Mutating a nanobody against a ZW10 C-terminal helical domain-containing protein

The target is a ZW10 C-terminal helical domain-containing protein from Exobasidiomycetes.

Target sequence: MSALGALVEHVLSRVLSEVEDLEDISEKESERIAEAVKLLAPLEDLFVDPRSGQTAVALFVPSWFKCSYLCEILTGSLADIDFLYSEAAALVDYSPRELAKLVRALFADTPKRQKLLEKFVIAPPT

Starting nanobody, numbered sequentially along the chain: QVQLVESGGGLVQAGGSLRLSCVVSGSVPSLATMGWYRQAPGKQRELVAAIYSLGLTYYVDSVKGRFTISKDNAKKTVYLQMNSLKPEDTADYFCNLHRGRGYYLNVWGQGTQVTVSS

Backbone model:
Amino acid sequence: MSALGALVEHVLSRVLSEVEDLEDISEKESERIAEAVKLLAPLEDLFVDPRSGQTAVALFVPSWFKCSYLCEILTGSLADIDFLYSEAAALVDYSPRELAKLVRALFADTPKRQKLLEKFVIAPPT
Amino acid sequence: QVQLVESGGGLVQAGGSLRLSCVVSGSVPSLATMGWYRQAPGKQRELVAAIYSLGLTYYVDSVKGRFTISKDNAKKTVYLQMNSLKPEDTADYFCNLHRGRGYYLNVWGQGTQVTVSS
């Protein structure tokens, strides 16, 4: 269990690191990355506590949810990302700086992009 | 190709309930976002609820606590359970499926009318 979790964490942390290093991500690249990560989604079942039925995946794979939400960011529109950030509070594992860098890498410089980036800069302290 | 067919609309009294269904045919991308939008006469179409590929749900403030979006992957169906309906909820309701930053896949159903009388 812990050895499998460490292997999965190694793969996911590499995905997160490689994506962070990309300054320009084409839509084709973002789809490929998201689909590759999705192939790992069934592995969550291996970390479900059989007594409670609750997932323990975050204990064994700390990057699990951060990487899962990366898939939503990579395949989402500016509006989707805005809702995930502002209303759903789903992107709590990302700093404002990380989100700004991702949005700049994914979207052209438009007024809609600029409006979203401003939310990250003026967000209250967490 | 992907097609969406809505059903479940109708006339209902204020305080009542309706359940909308959206059946998806064709090959559905695994990371597509689905949602319900509504449009009253003379108004812009607005998002009501969304369900993301990982199961996260989102609701516009005016329907929070009253509406529930859900999906059944085996039946390829997305539902909108609408409770405590108000006359303000009267609109055409449209199912949407989209994927991609530029919405390279963006499919709409034909809509189903919901009328809430006082």
């Amino acid at each position: 269990m812990s050895a499998l979790g460490a292997l999965v964490e190694h793969v996911l942390s590499r995905v997160l690191s490689e994506v962070e290093d990309l300054e320009d991500i084409s839509e084709k690249e973002s789809e490929r990355i998201a689909e590759a990560v999705k192939l790992l989604a069934p592995l969550e079942d291996l970390f479900v506590d059989p007594r409670s039925g609750q997932t323990a995946v975050a204990l064994f794979v700390p990057s699990w949810f951060k990487c899962s939400y990366l898939c939503e960011i990579l395949t989402g529109s500016l509006a989707d990302i805005d809702f995930l950030y502002s209303e759903a509070a789903a992107l709590v594992d990302y700093s404002p700086r990380e989100l700004a860098k991702l949005v700049r890498a994914l979207f052209a410089d438009t007024p809609k992009r600029q409006k979203l980036l401003e939310k990250f800069v003026i967000a209250p302290p967490t | 190709q992907v097609q969406l067919v809505e059903s479940g609309g109708g006339l209902v009294q204020a305080g009542g309930s309706l359940r909308l269904s959206c059946v998806v045919s064709g090959s559905v991308p695994s990371l597509a976002t689905m949602g319900w939008y509504r449009q009253a006469p003379g108004k812009q179409r607005e998002l009501v609820a969304a369900i993301y590929s990982l199961g996260l749900t989102y609701y516009v403030d005016s329907v929070k606590g009253r509406f529930t979006i859900s999906k059944d992957n085996a039946k390829k169906t997305v539902y909108l359970q609408m409770n405590s309906l108000k006359p303000e909820d009267t609109a055409d309701y449209f199912c949407n499926l989209h994927r991609g930053r530029g919405y390279y896949l963006n499919v709409w159903g034909q809509g189903t009318q919901v009328t809430v009388s006082s």

Every structure and every effect on binding described here comes from computation, with no experiment behind it.

Step 1. Q: What do Tyr52→Gln in CDR2 and Arg99→Lys in CDR3 do to the starting nanobody, the first parent? A: Predicted binding is weaker, and both are dropped. Tyr52 lies against the target's Glu72 and Asp80, while Arg99 forms salt bridges with its Glu31 and Glu35. The mutant cannot be placed reliably, so its contacts are unknown. Losing either the aromatic ring or arginine's broad charged tip could be responsible.

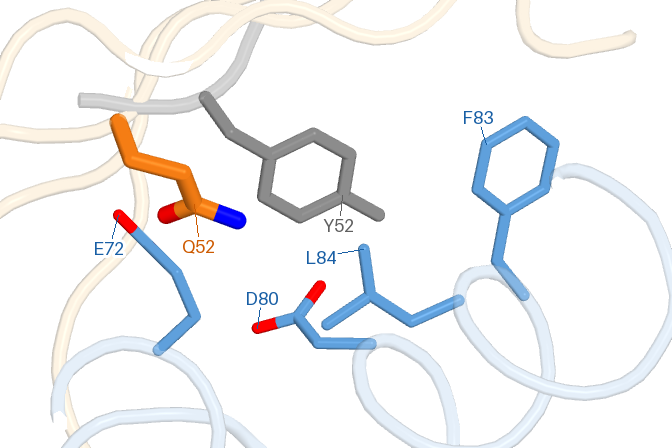
Tyr52→Gln near target Glu72, Asp80 and Phe83, with the old side chain gray, the new one orange and target residues blue. Each close-up shows one of several predicted models, with close polar atoms joined by dashes; the text counts only contacts that most of the models share.

Step 2. Q: How does Ser30→Trp in CDR1 compare with the parent? A: It ranks about the same, so serine stays. Tryptophan keeps the contact with target Lys38 and reaches Cys71, and binder Leu56 picks up target Ala88. However, binder Leu31 loses its packing, and Ser53 loses its backbone hydrogen bond to target Glu72. The gains and losses may cancel.

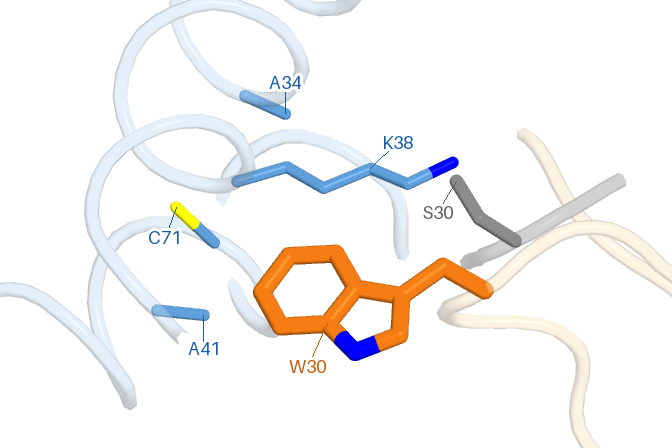
Ser30→Trp with target Ala34, Lys38 and Cys71.

Step 3. Q: What follows from pairing Ser30→Tyr with Gly100→Met in CDR3? A: Computed binding goes down sharply, and the parent stands. Ser30 touches target Lys38, and Gly100 hydrogen-bonds to target Thr75, backbone to backbone. No dependable arrangement emerges for the mutant. Since position 30 tolerates tryptophan, crowding by methionine is the likelier cause, though neither mutation is tested alone.

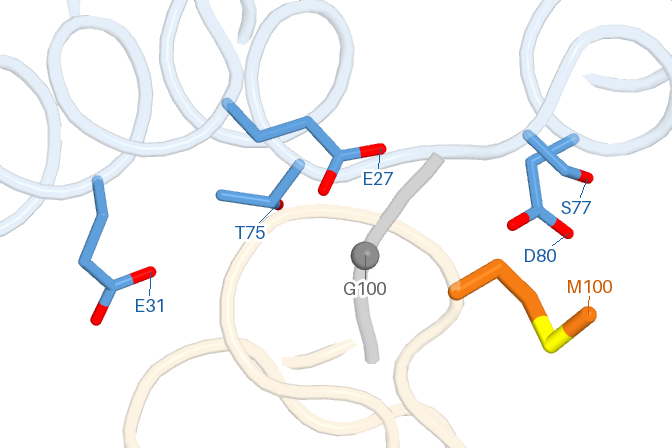
Gly100→Met with target Glu31, Thr75 and Ser77.

Step 4. Q: What is the effect of Ser53→Thr in CDR2? A: The predicted effect is negative, so it is set aside. Ser53 hydrogen-bonds to target Glu72 through both backbone and side chain. Threonine retains a hydroxyl but branches next to the backbone, which may fit poorly here. Its own contacts are too uncertain to confirm this.

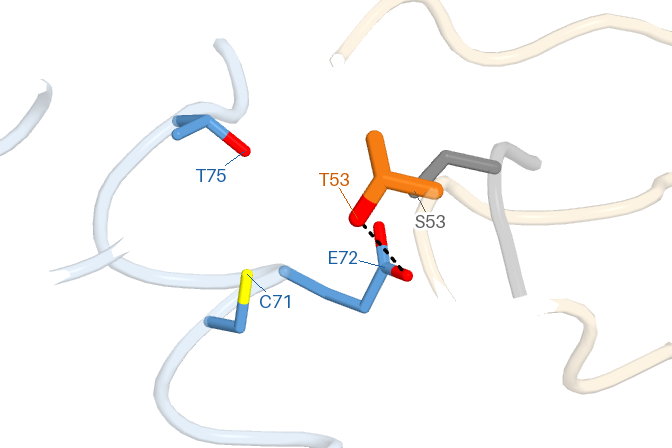
Ser53→Thr with target Cys71, Glu72 and Thr75.

Step 5. Q: How does the design fare with Arg101→Tyr in CDR3? A: It ranks far worse, and arginine is retained. Arg101 hydrogen-bonds to the target backbone at Ile25, Ser26 and Leu106, rests against Glu27, Leu106 and Phe107, and bonds to Glu27 through its own backbone. The mutant has no trustworthy placement. A rigid ring with a single hydroxyl probably cannot replace a long side chain tipped with hydrogen-bond donors.

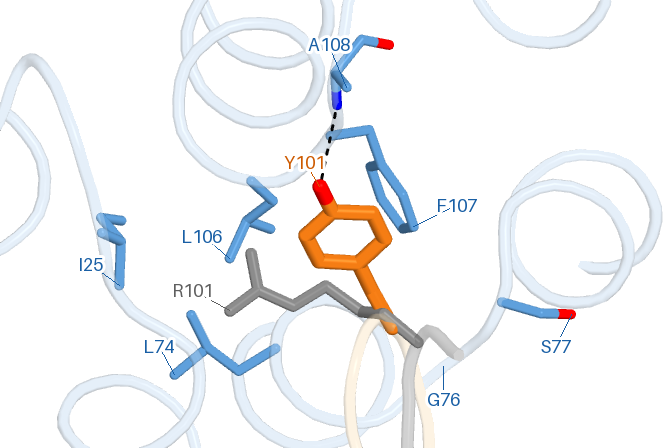
Arg101→Tyr with target Ile25, Leu106 and Phe107.

Step 6. Q: What happens with Leu31→Gly in CDR1? A: The mutant comes out behind in the prediction and is discarded. Leu31 sits against target Ala34 and Lys38; with glycine, the binding geometry is unresolved. Step 2 loses those contacts at no net cost, so added loop flexibility may matter alongside the missing packing.

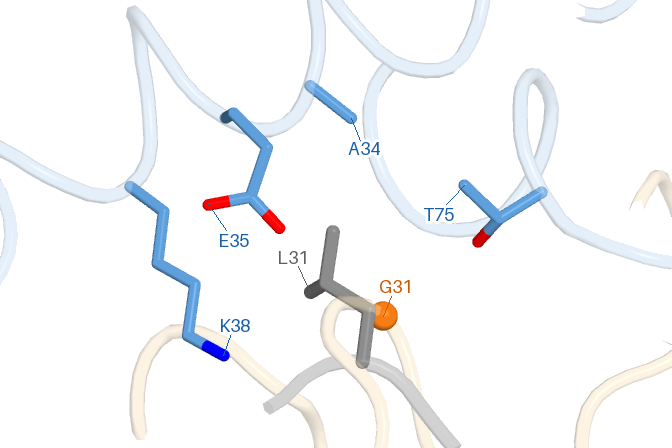
Leu31→Gly with target Ala34, Glu35 and Lys38.

Step 7. Q: What does Arg101→Lys do? A: Computed binding goes down, leaving the parent unchanged. Lysine preserves the positive charge but lacks the flat guanidinium group that lets arginine bridge the target backbone at Ile25, Ser26 and Leu106. Although the new contacts cannot be assigned, the result suggests that charge alone is insufficient here.

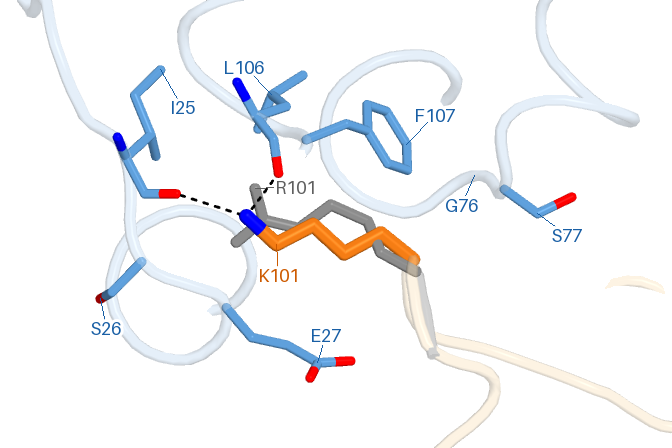
Arg101→Lys with target Ile25, Ser26, Glu27 and Leu106.

Step 8. Q: Where does Tyr104→Thr in CDR3 leave the design? A: Predicted binding is essentially unchanged, and tyrosine stays. The ring's contact with target Glu31 gives way to a glancing contact between threonine and target Glu27, while binder Leu56 gains target Ala88. The ring appears dispensable in this parent.

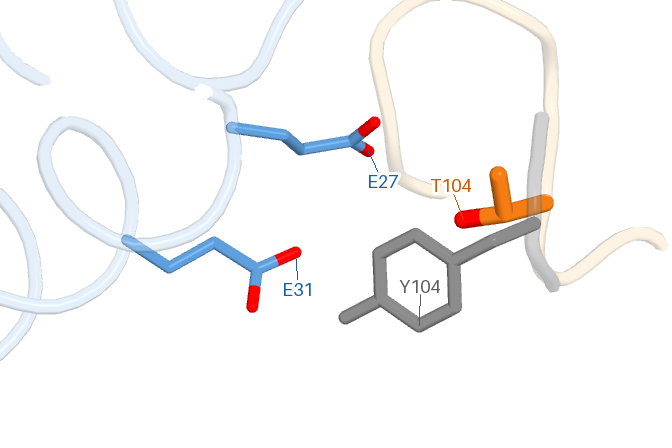
Tyr104→Thr with target Glu27 and Glu31.

Step 9. Q: How does Leu56→Phe in CDR2 affect the prediction? A: The design ranks worse, so leucine remains. Leu56 nestles against target Tyr69. Phenylalanine is also hydrophobic, but its larger, flat ring may not suit the space. The mutant complex is too uncertain to show a specific clash.

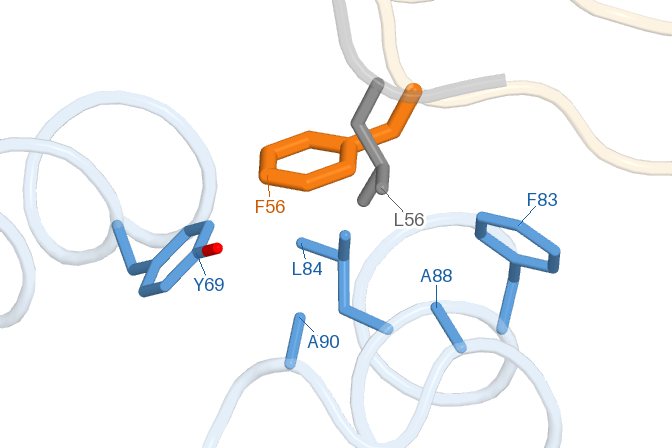
Leu56→Phe with target Tyr69, Phe83 and Leu84.

Step 10. Q: What comes of combining Tyr58→Arg in CDR2 with Gly102→Ser in CDR3? A: Predicted binding is stronger, and the double mutant becomes the parent. Arg58 lies against target Phe83, as tyrosine does. Gly102 has no lasting target contact, whereas Ser102 hydrogen-bonds to target Glu27 through backbone and side chain. Binder Leu31 loses touch with target Lys38. The new bonds and the added positive charge near an acidic surface could both help, so neither mutation can take sole credit.

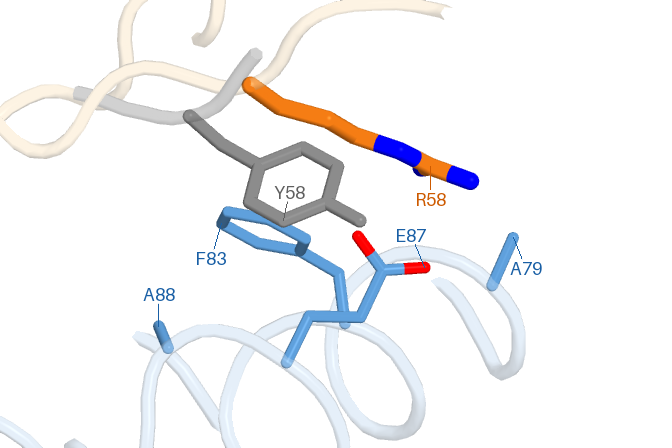
Tyr58→Arg with target Ala79, Phe83 and Glu87.

Step 11. Q: What do Arg58→Ile and Tyr104→Arg do together? A: Their predicted effect is negative, and neither is kept. Ile58 extends the contact with target Phe83 to Leu84 and Ala88. Arg104 forms salt bridges with target Glu27 and Glu31, replacing tyrosine's packing against both and its hydrogen bond to Glu31. Binder Leu31, Leu47 and Tyr52 gain some packing, but Tyr52 loses its hydrogen bond and packing with target Asp80, and Ser30 leaves target Lys38. Those losses may outweigh the gains, although the contacts do not clearly explain the outcome.

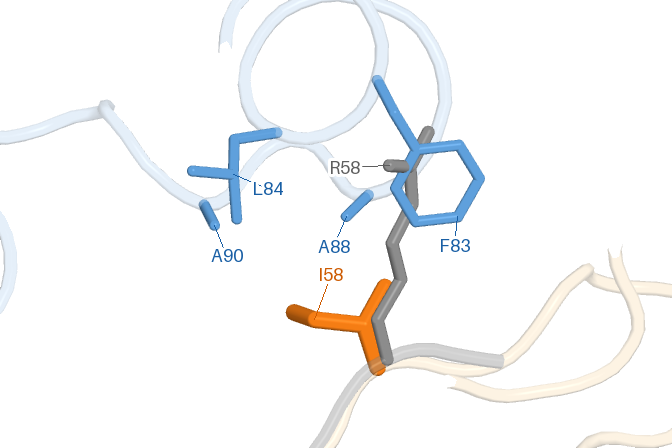
Arg58→Ile with target Phe83, Leu84 and Ala88, the old binder overlaid on the new pose.

Step 12. Q: What is the result of Ala32→Trp in CDR1? A: Computed binding goes down, so alanine stays. Neither residue touches the target consistently, and the only contact change is that binder Leu31 regains target Lys38. That does not explain the decline; the bulky ring may disturb the nanobody's own loops.

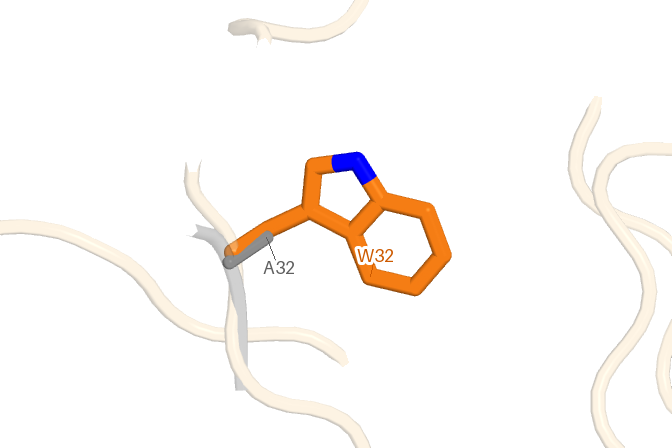
Ala32→Trp, with no target residue close enough to draw.

Step 13. Q: How does Gly100→Asp compare with the parent? A: It falls far behind in the prediction and is dropped. Gly100 sits close enough to bond with the backbone of target Thr75, while the mutant yields no reliable complex. Aspartate may crowd this spot, restrict the loop or be repelled by the target's acidic residues. A need for glycine's small size or flexibility would also fit step 3.

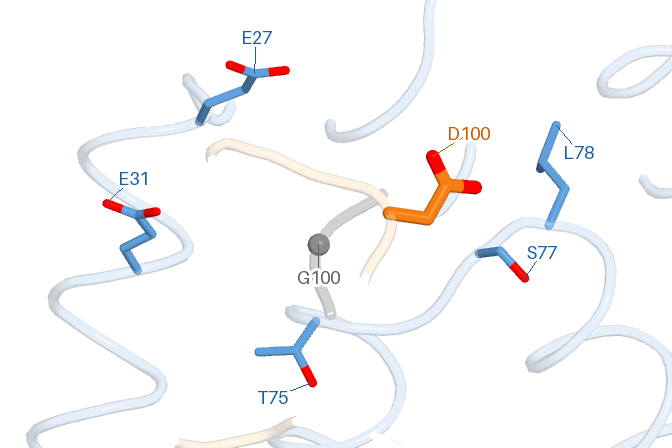
Gly100→Asp with target Glu27, Glu31 and Thr75.

Step 14. Q: What happens with His98→Arg in CDR3? A: Computed binding goes up, and Arg98 is carried forward. Histidine only grazes target Asp80 in the parent, whereas the longer, positively charged arginine forms a salt bridge with it, a plausible source of the gain. The backbone bond to target Thr75 also passes from binder Gly100 to Arg101, and binder Leu31 gains contact with target Glu35 and Lys38.

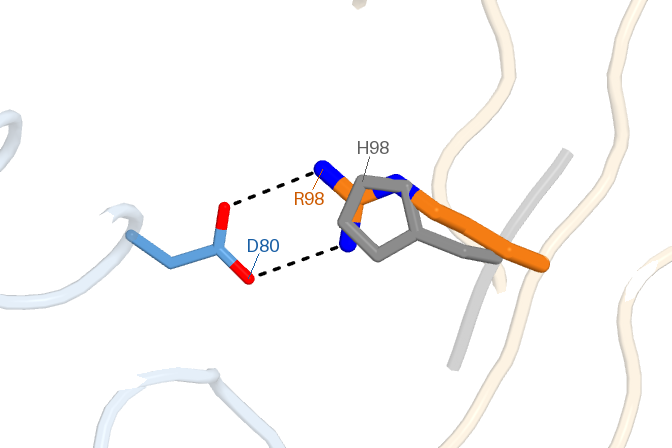
His98→Arg with target Asp80.

Step 15. Q: How does the design fare with Arg101→Asn and Ser102→Glu? A: Predicted binding is much weaker, and the parent stands. Asn101 still touches target Phe107 and bonds to the backbone of Leu74, but arginine's bonds to Ile25, Glu27, Thr75 and Leu106 disappear. Glu102 places a negative charge beside target Glu27, where serine offers hydrogen bonds. Binder Gly100 recovers its bond to target Thr75. Both the shorter reach and the repulsion probably hurt, in unknown proportions.

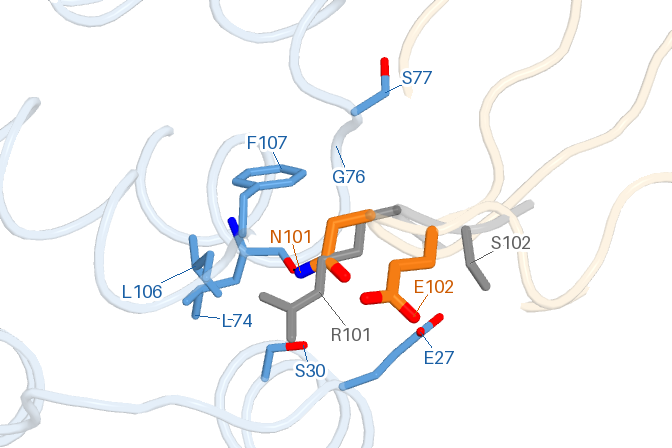
Arg101→Asn and Ser102→Glu with target Glu27, Leu74, Leu106 and Phe107.

Step 16. Q: What is the effect of Ser53→Asp? A: The mutant comes out ahead in the prediction and becomes the parent. Asp53 keeps the backbone hydrogen bond to target Glu72, gives up serine's side-chain bond and gains a salt bridge with target Lys38. That attraction apparently outweighs having a like charge near Glu72. Unlike threonine, aspartate also has no branch next to the backbone.

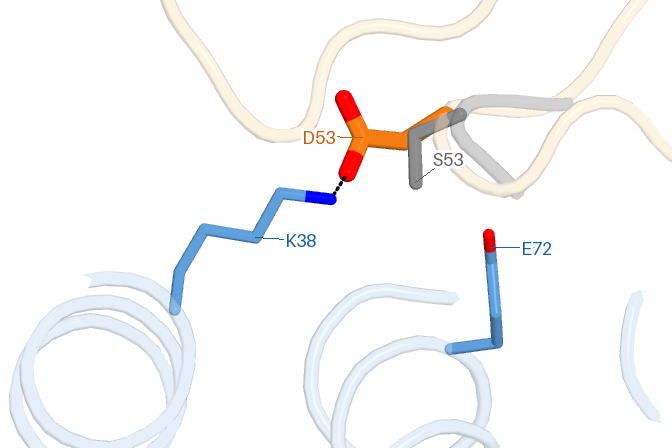
Ser53→Asp with target Lys38 and Glu72.

Step 17. Q: What does Ala32→Trp do in a parent that now carries Arg98 and Asp53? A: The predicted effect is strongly negative, and alanine is retained. Position 32 again makes no steady contact with the target. This time binder Leu31 loses target Glu35, and Arg101 loses its backbone bond to target Thr75, suggesting that the extra bulk acts indirectly by shifting CDR1 and CDR3.

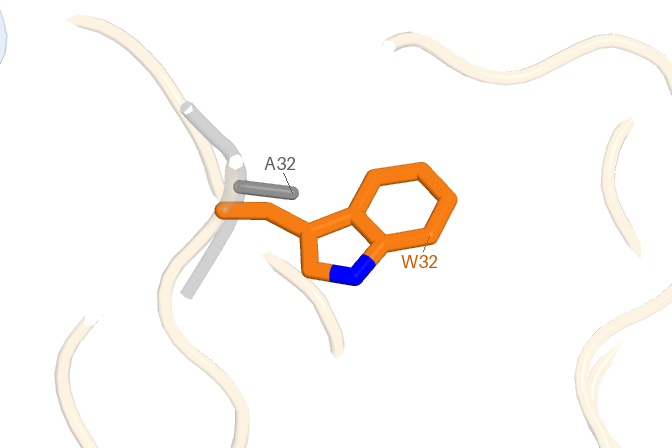
Ala32→Trp in this parent, with no target residue near enough to show.

The best design is the parent from step 16, which carries Ser53→Asp, Tyr58→Arg, His98→Arg and Gly102→Ser. It ranks far better than the starting nanobody, and its interface is predicted with confidence.

Final sequence: QVQLVESGGGLVQAGGSLRLSCVVSGSVPSLATMGWYRQAPGKQRELVAAIYDLGLTRYVDSVKGRFTISKDNAKKTVYLQMNSLKPEDTADYFCNLRRGRSYYLNVWGQGTQVTVSS

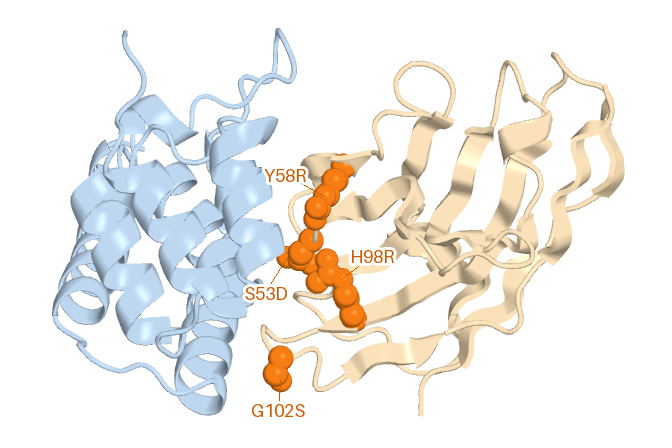
The whole final complex, with the target pale blue, the binder pale orange and side chains that differ from the start as orange spheres.

The predictions favor a binder that meets this target's acidic residues with arginines and hydrogen-bond donors. In CDR3, Arg101 appears central, bonding to the target backbone and lying against Leu106 and Phe107; neither lysine nor tyrosine replaces it. Arg98 pairs with target Asp80, Arg99 with target Glu31 and Glu35, and the small, polar Ser102 with target Glu27. Tyr103 bonds to target Ser77, though it is never varied.

In CDR2, the favored arrangement has Asp53 reaching target Lys38, Leu54 and Leu56 against target Tyr69, and Tyr52 and Arg58 against target Phe83. In the final model those last two also bond to target Asp80, and the binder's framework Lys64 pairs with target Glu87. CDR1 contributes the aliphatic Leu31 against target Ala34 and Glu35.

The predictions disfavor replacing the binder's Gly100 or Arg101, and likewise glycine at 31, tryptophan at 32, threonine at 53 and phenylalanine at 56. A negative charge at 102 also looks unfavorable, though it is tested only in a pair. Positions 30 and 104 tolerate some change, but show no predicted gain from it.